Designing a minibinder for the UPF0102 protein FYJ65_07235

How can one small protein satisfy an exposed strand edge, a greasy patch and a rim of mixed charges at once? That is the problem posed by this site on UPF0102 protein FYJ65_07235 from Mogibacterium. The strand offers backbone hydrogen bonds, while the helix beside it mixes hydrophobic side chains with acidic and basic ones. Every structure and binding effect described here is a computational prediction, not a measurement.

Target sequence: MIGSKKLGDIGEQMAERVYAEDGFQILETNFRCRSGEIDIIAEKDFCFHFVEVKTRRGDDFGYPAEAVNETKLRRMQAAARYYMHMNRLENVRVQFDVVEIEVNQISNCI

Starting binder, 71 residues: GKNAIIKPFEVKVKTPKKELQTYYALEVIIDGNIENSFSKNPIEEFIKFLKKIYKKYGSEEVLKYIEKLKQ

Predicted starting complex, target first:
Amino acid sequence: MIGSKKLGDIGEQMAERVYAEDGFQILETNFRCRSGEIDIIAEKDFCFHFVEVKTRRGDDFGYPAEAVNETKLRRMQAAARYYMHMNRLENVRVQFDVVEIEVNQISNCI
Amino acid sequence: GKNAIIKPFEVKVKTPKKELQTYYALEVIIDGNIENSFSKNPIEEFIKFLKKIYKKYGSEEVLKYIEKLKQ
């Protein structure tokens, strides 16, 4: 049985691993500032990726989306600008990624 | 020994640059700790992972799971 907090932790661990396997350096996890938050900040080849991790169960429930998604995107962009300012990152490539993760609990039988 | 809860999961991951990938995960809850292993090719990696957990905590449930995976 997977609760929503535990589900999010699995998703973030998985996303972090996938980026690391792909050669990224993980710079931050769960970055938060007054302006917003970013789940993962990673860098490869002088390109900074600001990553949102969307994790759901395989038996997905629909949830309200578009206004919440727009607000979250604006906050993520604001947090990315803050991160870049505080770390004096100028003239760097940036990319915003959405990673989609579906977790399916397997019964005690494989 | 210490009691353990061992939970297998399937995790499907899609990133902007890669096609859908499927991972298998094993979560062990033991002695108030949570430890995870993720693998695309799980059996051998999970056995290695569980042997480390067994060495650290000494659980009958962990040992039994190792034997189950070897079958």

The binder's first strand pairs with the target from E100 to I106, and its second and third strands face the target helix. Each variant is compared with the reference, the best design so far, which is initially the starting binder.

Problem. Binder Y23, on the second strand, lies against target M14 and V18 and hydrogen-bonds to E21. Does Y23W cost us anything in binding?

Solution. No, it gains predicted binding, and Y23W joins the reference. Tryptophan gives up the hydrogen bond but covers target M14, R17, V18 and E21, so its broader ring probably repays the loss. Elsewhere, binder K40 gains a salt bridge to target E21, and binder K68 loses a hydrogen bond to target N108.

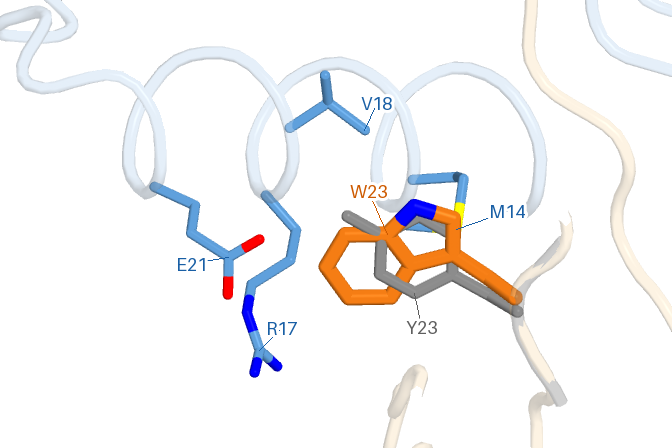
Y23W, with the old side chain in gray, the new one in orange, and target M14, R17, V18 and E21 in blue. In every panel, a dashed line is a polar contact in that particular model; the text counts only contacts that most of the models share.

Problem. Binder E45, on the first helix, forms a salt bridge with target R17. Would the E45Q variant bind more weakly than the reference, or more strongly?

Solution. Far more weakly, the prediction says, so E45 stays. The glutamine cannot be placed reliably. Since it is similar in size to glutamate but neutral, the lost charge pairing is the likely cause.

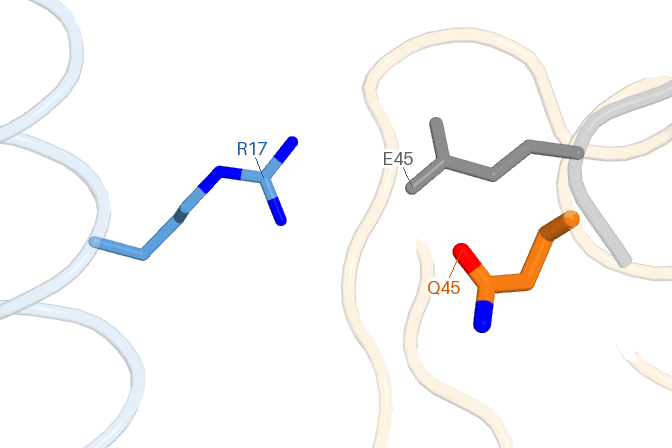
E45Q beside target R17.

Problem. Binder F9, on the first strand, rests against target I2, V103, N104 and Q105. If the reference acquires F9I, which direction would binding move?

Solution. Downward, by prediction, and F9 is retained. Isoleucine only grazes target I2, I10, V103, N104 and I106. A shorter, branched side chain seems unable to fill the space the ring occupies.

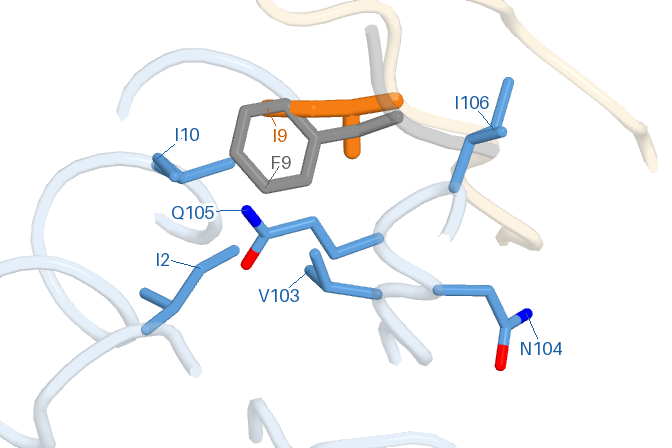
F9I among target I2, I10 and V103 to I106.

Problem. Binder N36, on the third strand, hydrogen-bonds to target Q13. What is the net effect of N36Y on binding?

Solution. A predicted net gain, and the substitution is carried forward. Tyrosine lies against target I10 and Q13, while binder F9 now reaches target I10 and binder E27 settles against target K6. Covering hydrophobic surface is plausibly worth more here than a hydrogen bond that water could also supply.

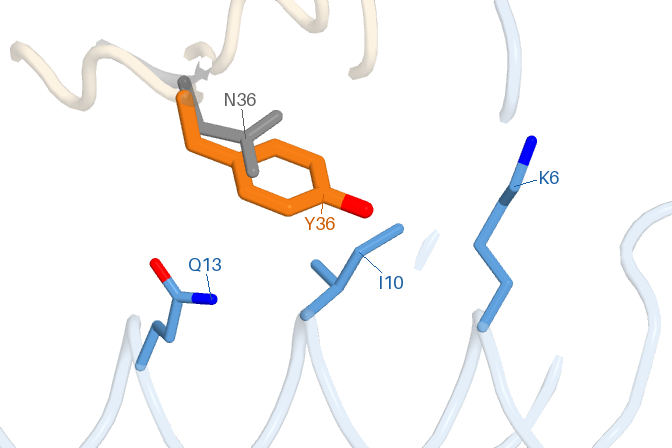
N36Y with target K6, I10 and Q13.

Problem. Binder F38, on the third strand, touches target Q13 and M14, and its backbone hydrogen-bonds to target R17. True or false: F38A changes binding very little.

Solution. False; computed binding deteriorates, and F38 stays. Alanine keeps the backbone bond and the contact with target M14 but no longer reaches Q13. A methyl group probably leaves too much of the helix uncovered.

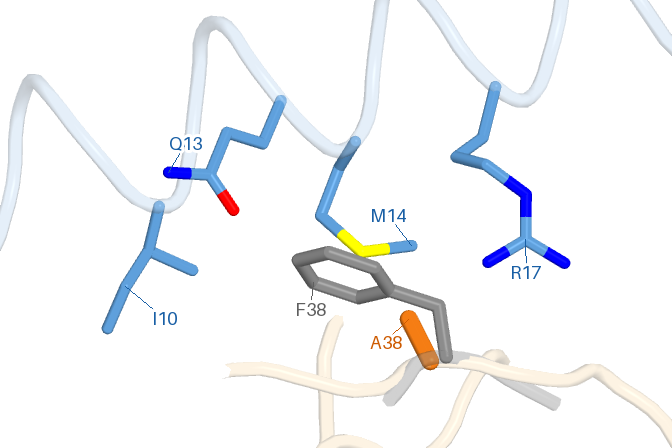
F38A facing target I10, Q13, M14 and R17.

Problem. Binder L26, on the second strand, makes no lasting contact with the target. Does L26E cost us any binding?

Solution. Yes, predicted binding falls, and the reference stands. Glutamate does not engage the target either, so direct contacts do not explain the result. A charge in place of leucine may unsettle the binder's own fold.

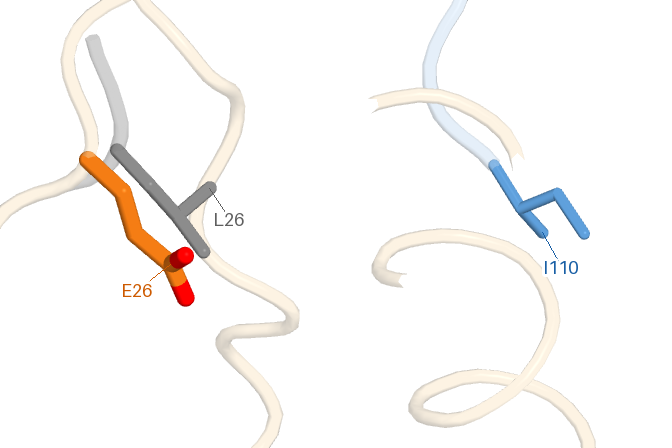
L26E shown with target I110.

Problem. Binder F9 now touches target I2, I10, V103, N104 and Q105. Would the F9V variant bind more weakly or more strongly?

Solution. Much more weakly, by prediction, and it is set aside. Valine reaches only target V103 and Q105. As with isoleucine, the side chain appears too short to link the target's strand firmly to its I2 and I10.

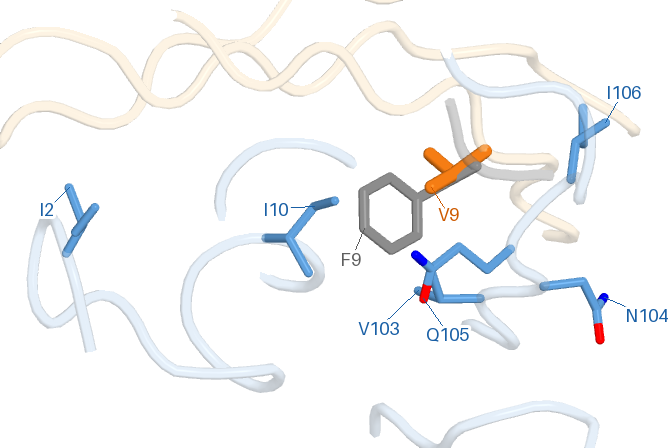
F9V among target I2, I10 and V103 to I106.

Problem. Binder E10, on the first strand, pairs its backbone with target N104 and makes a further hydrogen bond to it. Binder K40, in a loop, forms a salt bridge with target E21. If the reference acquires both E10S and K40H, which way would binding move?

Solution. Downward in the model, so neither is kept. Serine preserves the backbone pairing and touches target I106 but lacks the extra bond, and histidine offers target E21 a hydrogen bond in place of the salt bridge. Binder P8 also loses its backbone pairing with target I106. Either substitution, or both, could be responsible.

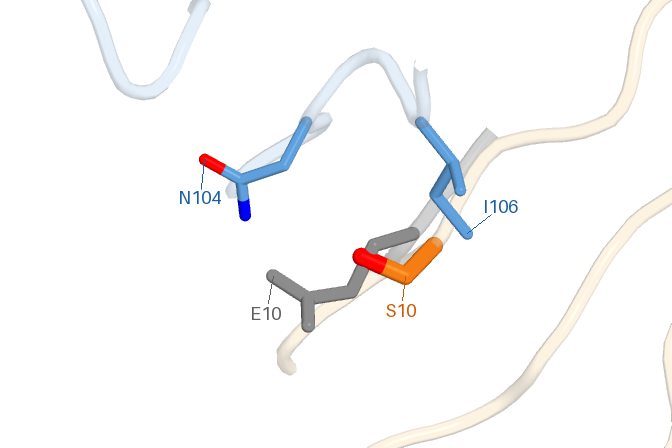
E10S beside target N104 and I106.

Problem. Binder T15, in the loop after the first strand, sits against target V99. What is the net effect of T15F?

Solution. A net loss in predicted binding, leaving the reference unchanged. Phenylalanine meets target V18 and Y19 instead of V99. The ring may be too bulky to sit there without shifting the strand, since binder F9 also loses touch with target I10.

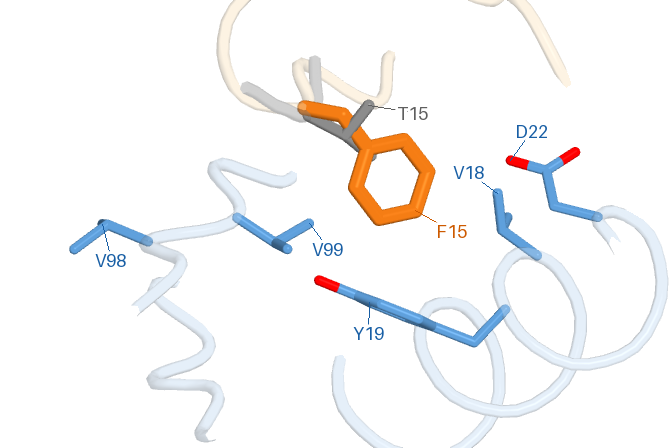
T15F with target V18, Y19, D22, V98 and V99.

Problem. Binder K12, on the first strand, pairs its backbone with target E102 and rests against that residue. True or false: K12E changes binding very little.

Solution. False; modelled binding weakens, and K12 remains. The backbone pairing survives, but the new glutamate sits close to target E102, and the two negative charges probably repel.

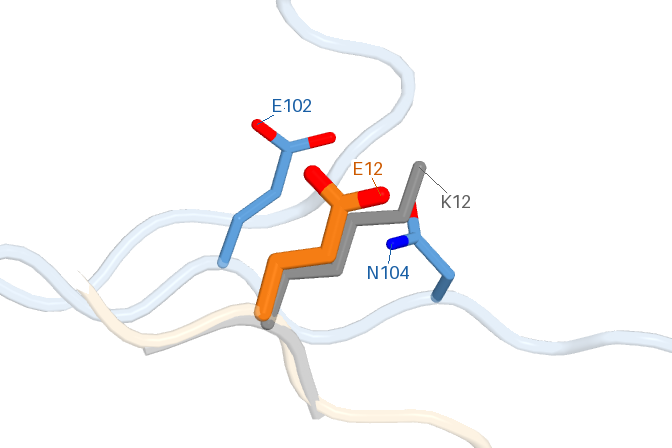
K12E beside target E102 and N104.

Problem. Binder W23 covers target M14, R17, V18 and E21. Does the reversal W23Y cost us anything?

Solution. No appreciable cost; predicted binding holds, and the reference keeps W23. Tyrosine touches target M14, V18 and E21 and restores the hydrogen bond to E21, but misses R17. Tryptophan's earlier advantage does not show now that binder Y36 is present, so it may depend on the surrounding sequence.

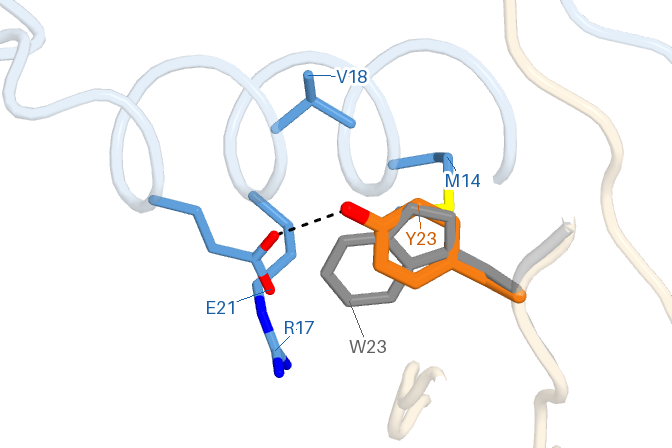
W23Y facing target M14, R17, V18 and E21.

Problem. Binder F9 still spans target I2, I10 and V103 to Q105. Would the F9Y variant bind more weakly than the reference, or more strongly?

Solution. More strongly, by prediction, and F9Y enters the reference. Tyrosine touches the same target residues, and binder Y65 gains a contact with target C109. Keeping the ring presumably preserves the reach that isoleucine and valine lack, though no new hydrogen bond explains why the hydroxyl helps.

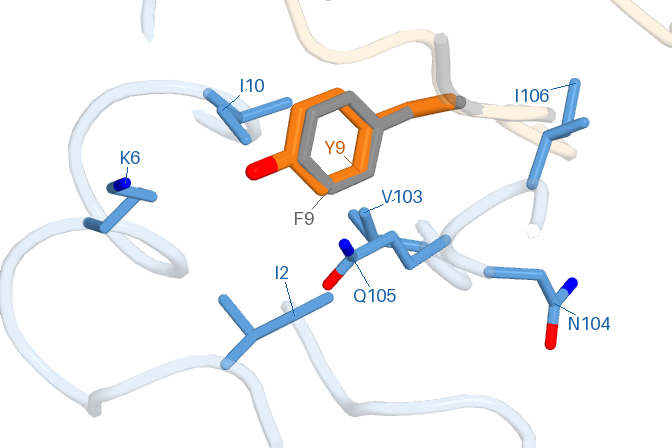
F9Y among target I2, K6, I10 and V103 to I106.

Problem. Binder V11, on the first strand, touches target M14. If the reference acquires V11L, where would binding go?

Solution. Probably nowhere; the prediction stays about flat, and the variant is not adopted. Leucine reaches target I10 and V103 as well as M14. However, binder E10 loses a hydrogen bond to target N104 and binder Y24 leaves target I106, which may cancel the benefit.

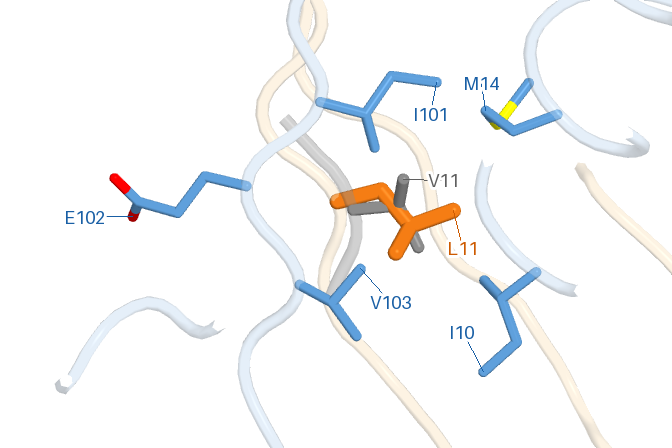
V11L with target I10, M14 and I101 to V103.

Problem. Binder V11 rests on target M14, and binder T15 on target V99. What is the net effect of V11L and T15A together?

Solution. A net gain in computed binding, and both are carried forward. Leucine again meets target I10, M14 and V103, while alanine only brushes target V18 and V99. Because V11L alone is neutral, T15A appears to tip the balance, by itself or in concert with leucine. A small loop residue may let the strand settle, which would also fit the loss with T15F.

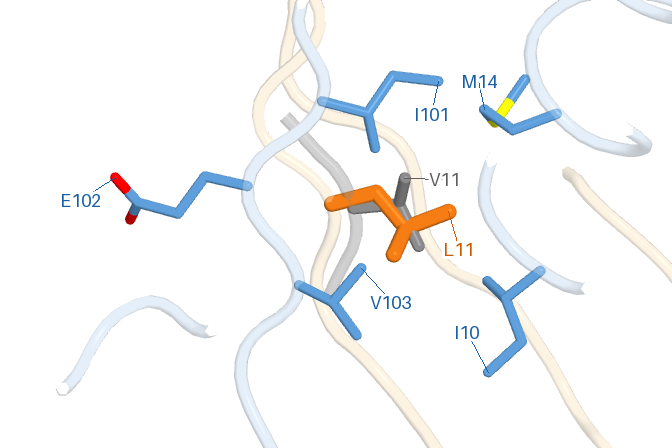
V11L in the paired variant, with target I10, M14 and I101 to V103.

Problem. Binder E27, on the second strand, lies along target K6 and forms a salt bridge with it. True or false: E27F changes binding very little.

Solution. False; predicted binding deteriorates sharply, so E27 stays. Phenylalanine leaves target K6 for I2 and I10, while binder Y9 and L11 both lose contact with target I10. The ring seems to crowd its neighbors off a surface they already cover.

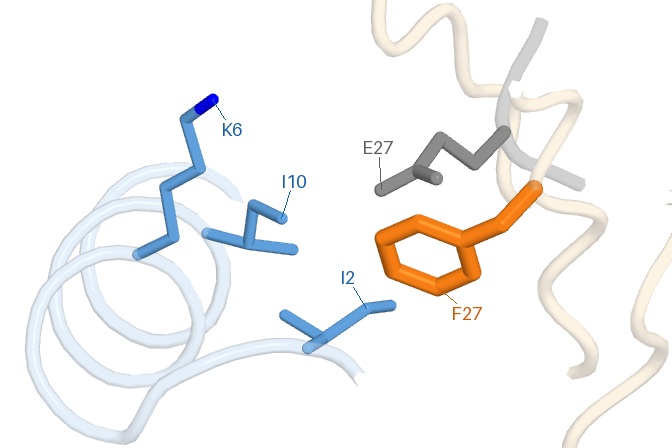
E27F near target I2, K6 and I10.

Problem. Binder E27 offers target K6 both side-chain contact and an opposite charge. Does E27M cost us any binding?

Solution. No real cost is predicted, though the reference keeps E27. Methionine still lies along target K6, without the salt bridge. Together with E27F, this suggests that a flexible, unbranched shape matters more here than charge.

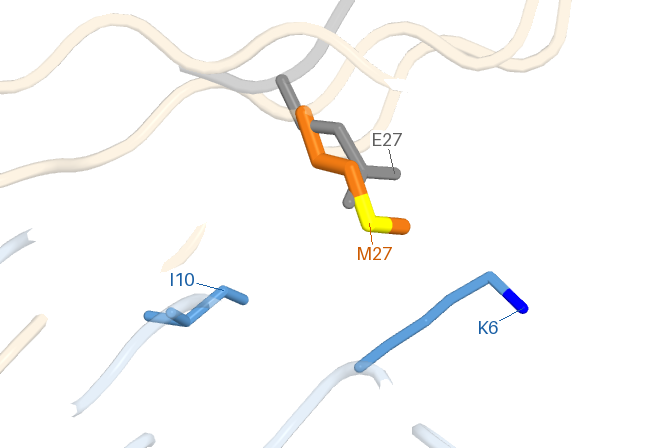
E27M near target K6 and I10.

Problem. Binder P16, in a loop, touches target D97, and binder Y65, on the second helix, touches target C109. Would a variant with P16I and Y65F bind more weakly or more strongly?

Solution. Far more weakly in the model, and neither is adopted. Isoleucine contacts target D97 and V98, and phenylalanine moves to target I110. Binder P8 and F46 lose target I110, and binder K68 loses target C109. A looser loop or disrupted packing around the target's tail could be to blame, but this variant cannot separate them.

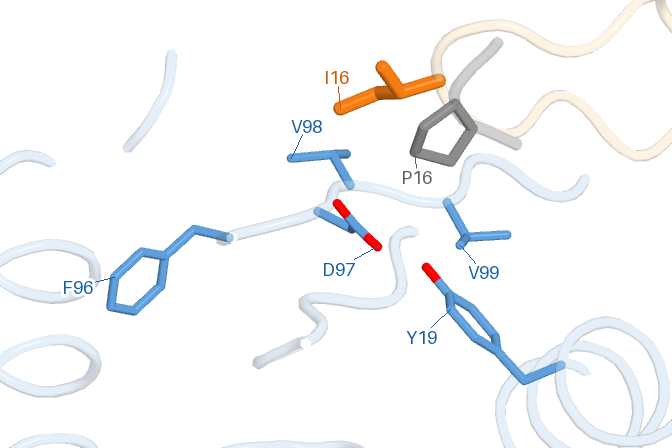
P16I with target Y19 and F96 to V99.

The best design overall carries F9Y, V11L, T15A, Y23W and N36Y. It ranks far above the start in predicted binding, and its interface is modelled with confidence.

Final sequence: GKNAIIKPYELKVKAPKKELQTWYALEVIIDGNIEYSFSKNPIEEFIKFLKKIYKKYGSEEVLKYIEKLKQ

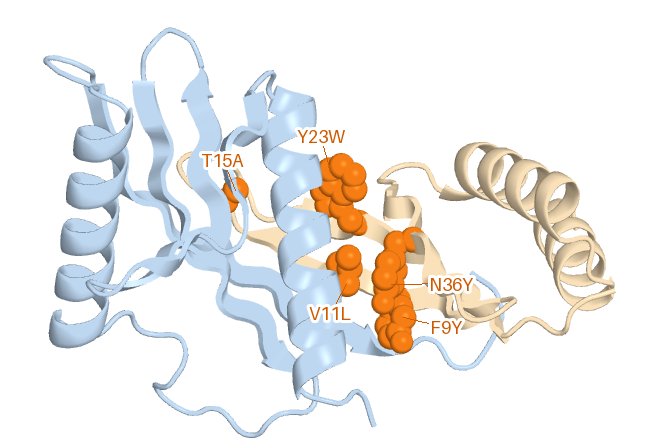
The final complex, with the target in pale blue, the binder in pale orange, and side chains that differ from the start as orange spheres.

The predictions favor a binder whose first strand pairs with the target's edge, through backbone bonds from binder positions 8, 10, 12 and 14 to target I106, N104, E102 and E100. Around that pairing they favor aromatic rings: tyrosine at binder position 9 to span target I2, I10 and V103, tyrosine at 36 over target I10 and Q13, phenylalanine at 38 over target Q13 and M14, and tryptophan or tyrosine at 23 over target M14 and E21. Leucine at binder position 11 is favored in combination with alanine at 15.

Among charged residues, the predictions most clearly favor binder E45 opposite target R17, and they prefer lysine to glutamate at binder position 12, beside target E102. Binder position 27 accepts either glutamate or methionine along target K6. On the binder, they disfavor short branched residues at 9, alanine at 38, phenylalanine at 15 or 27, and glutamate at 26. They also support keeping binder E10, K40, P16 and Y65, although the evidence for these comes only from paired substitutions.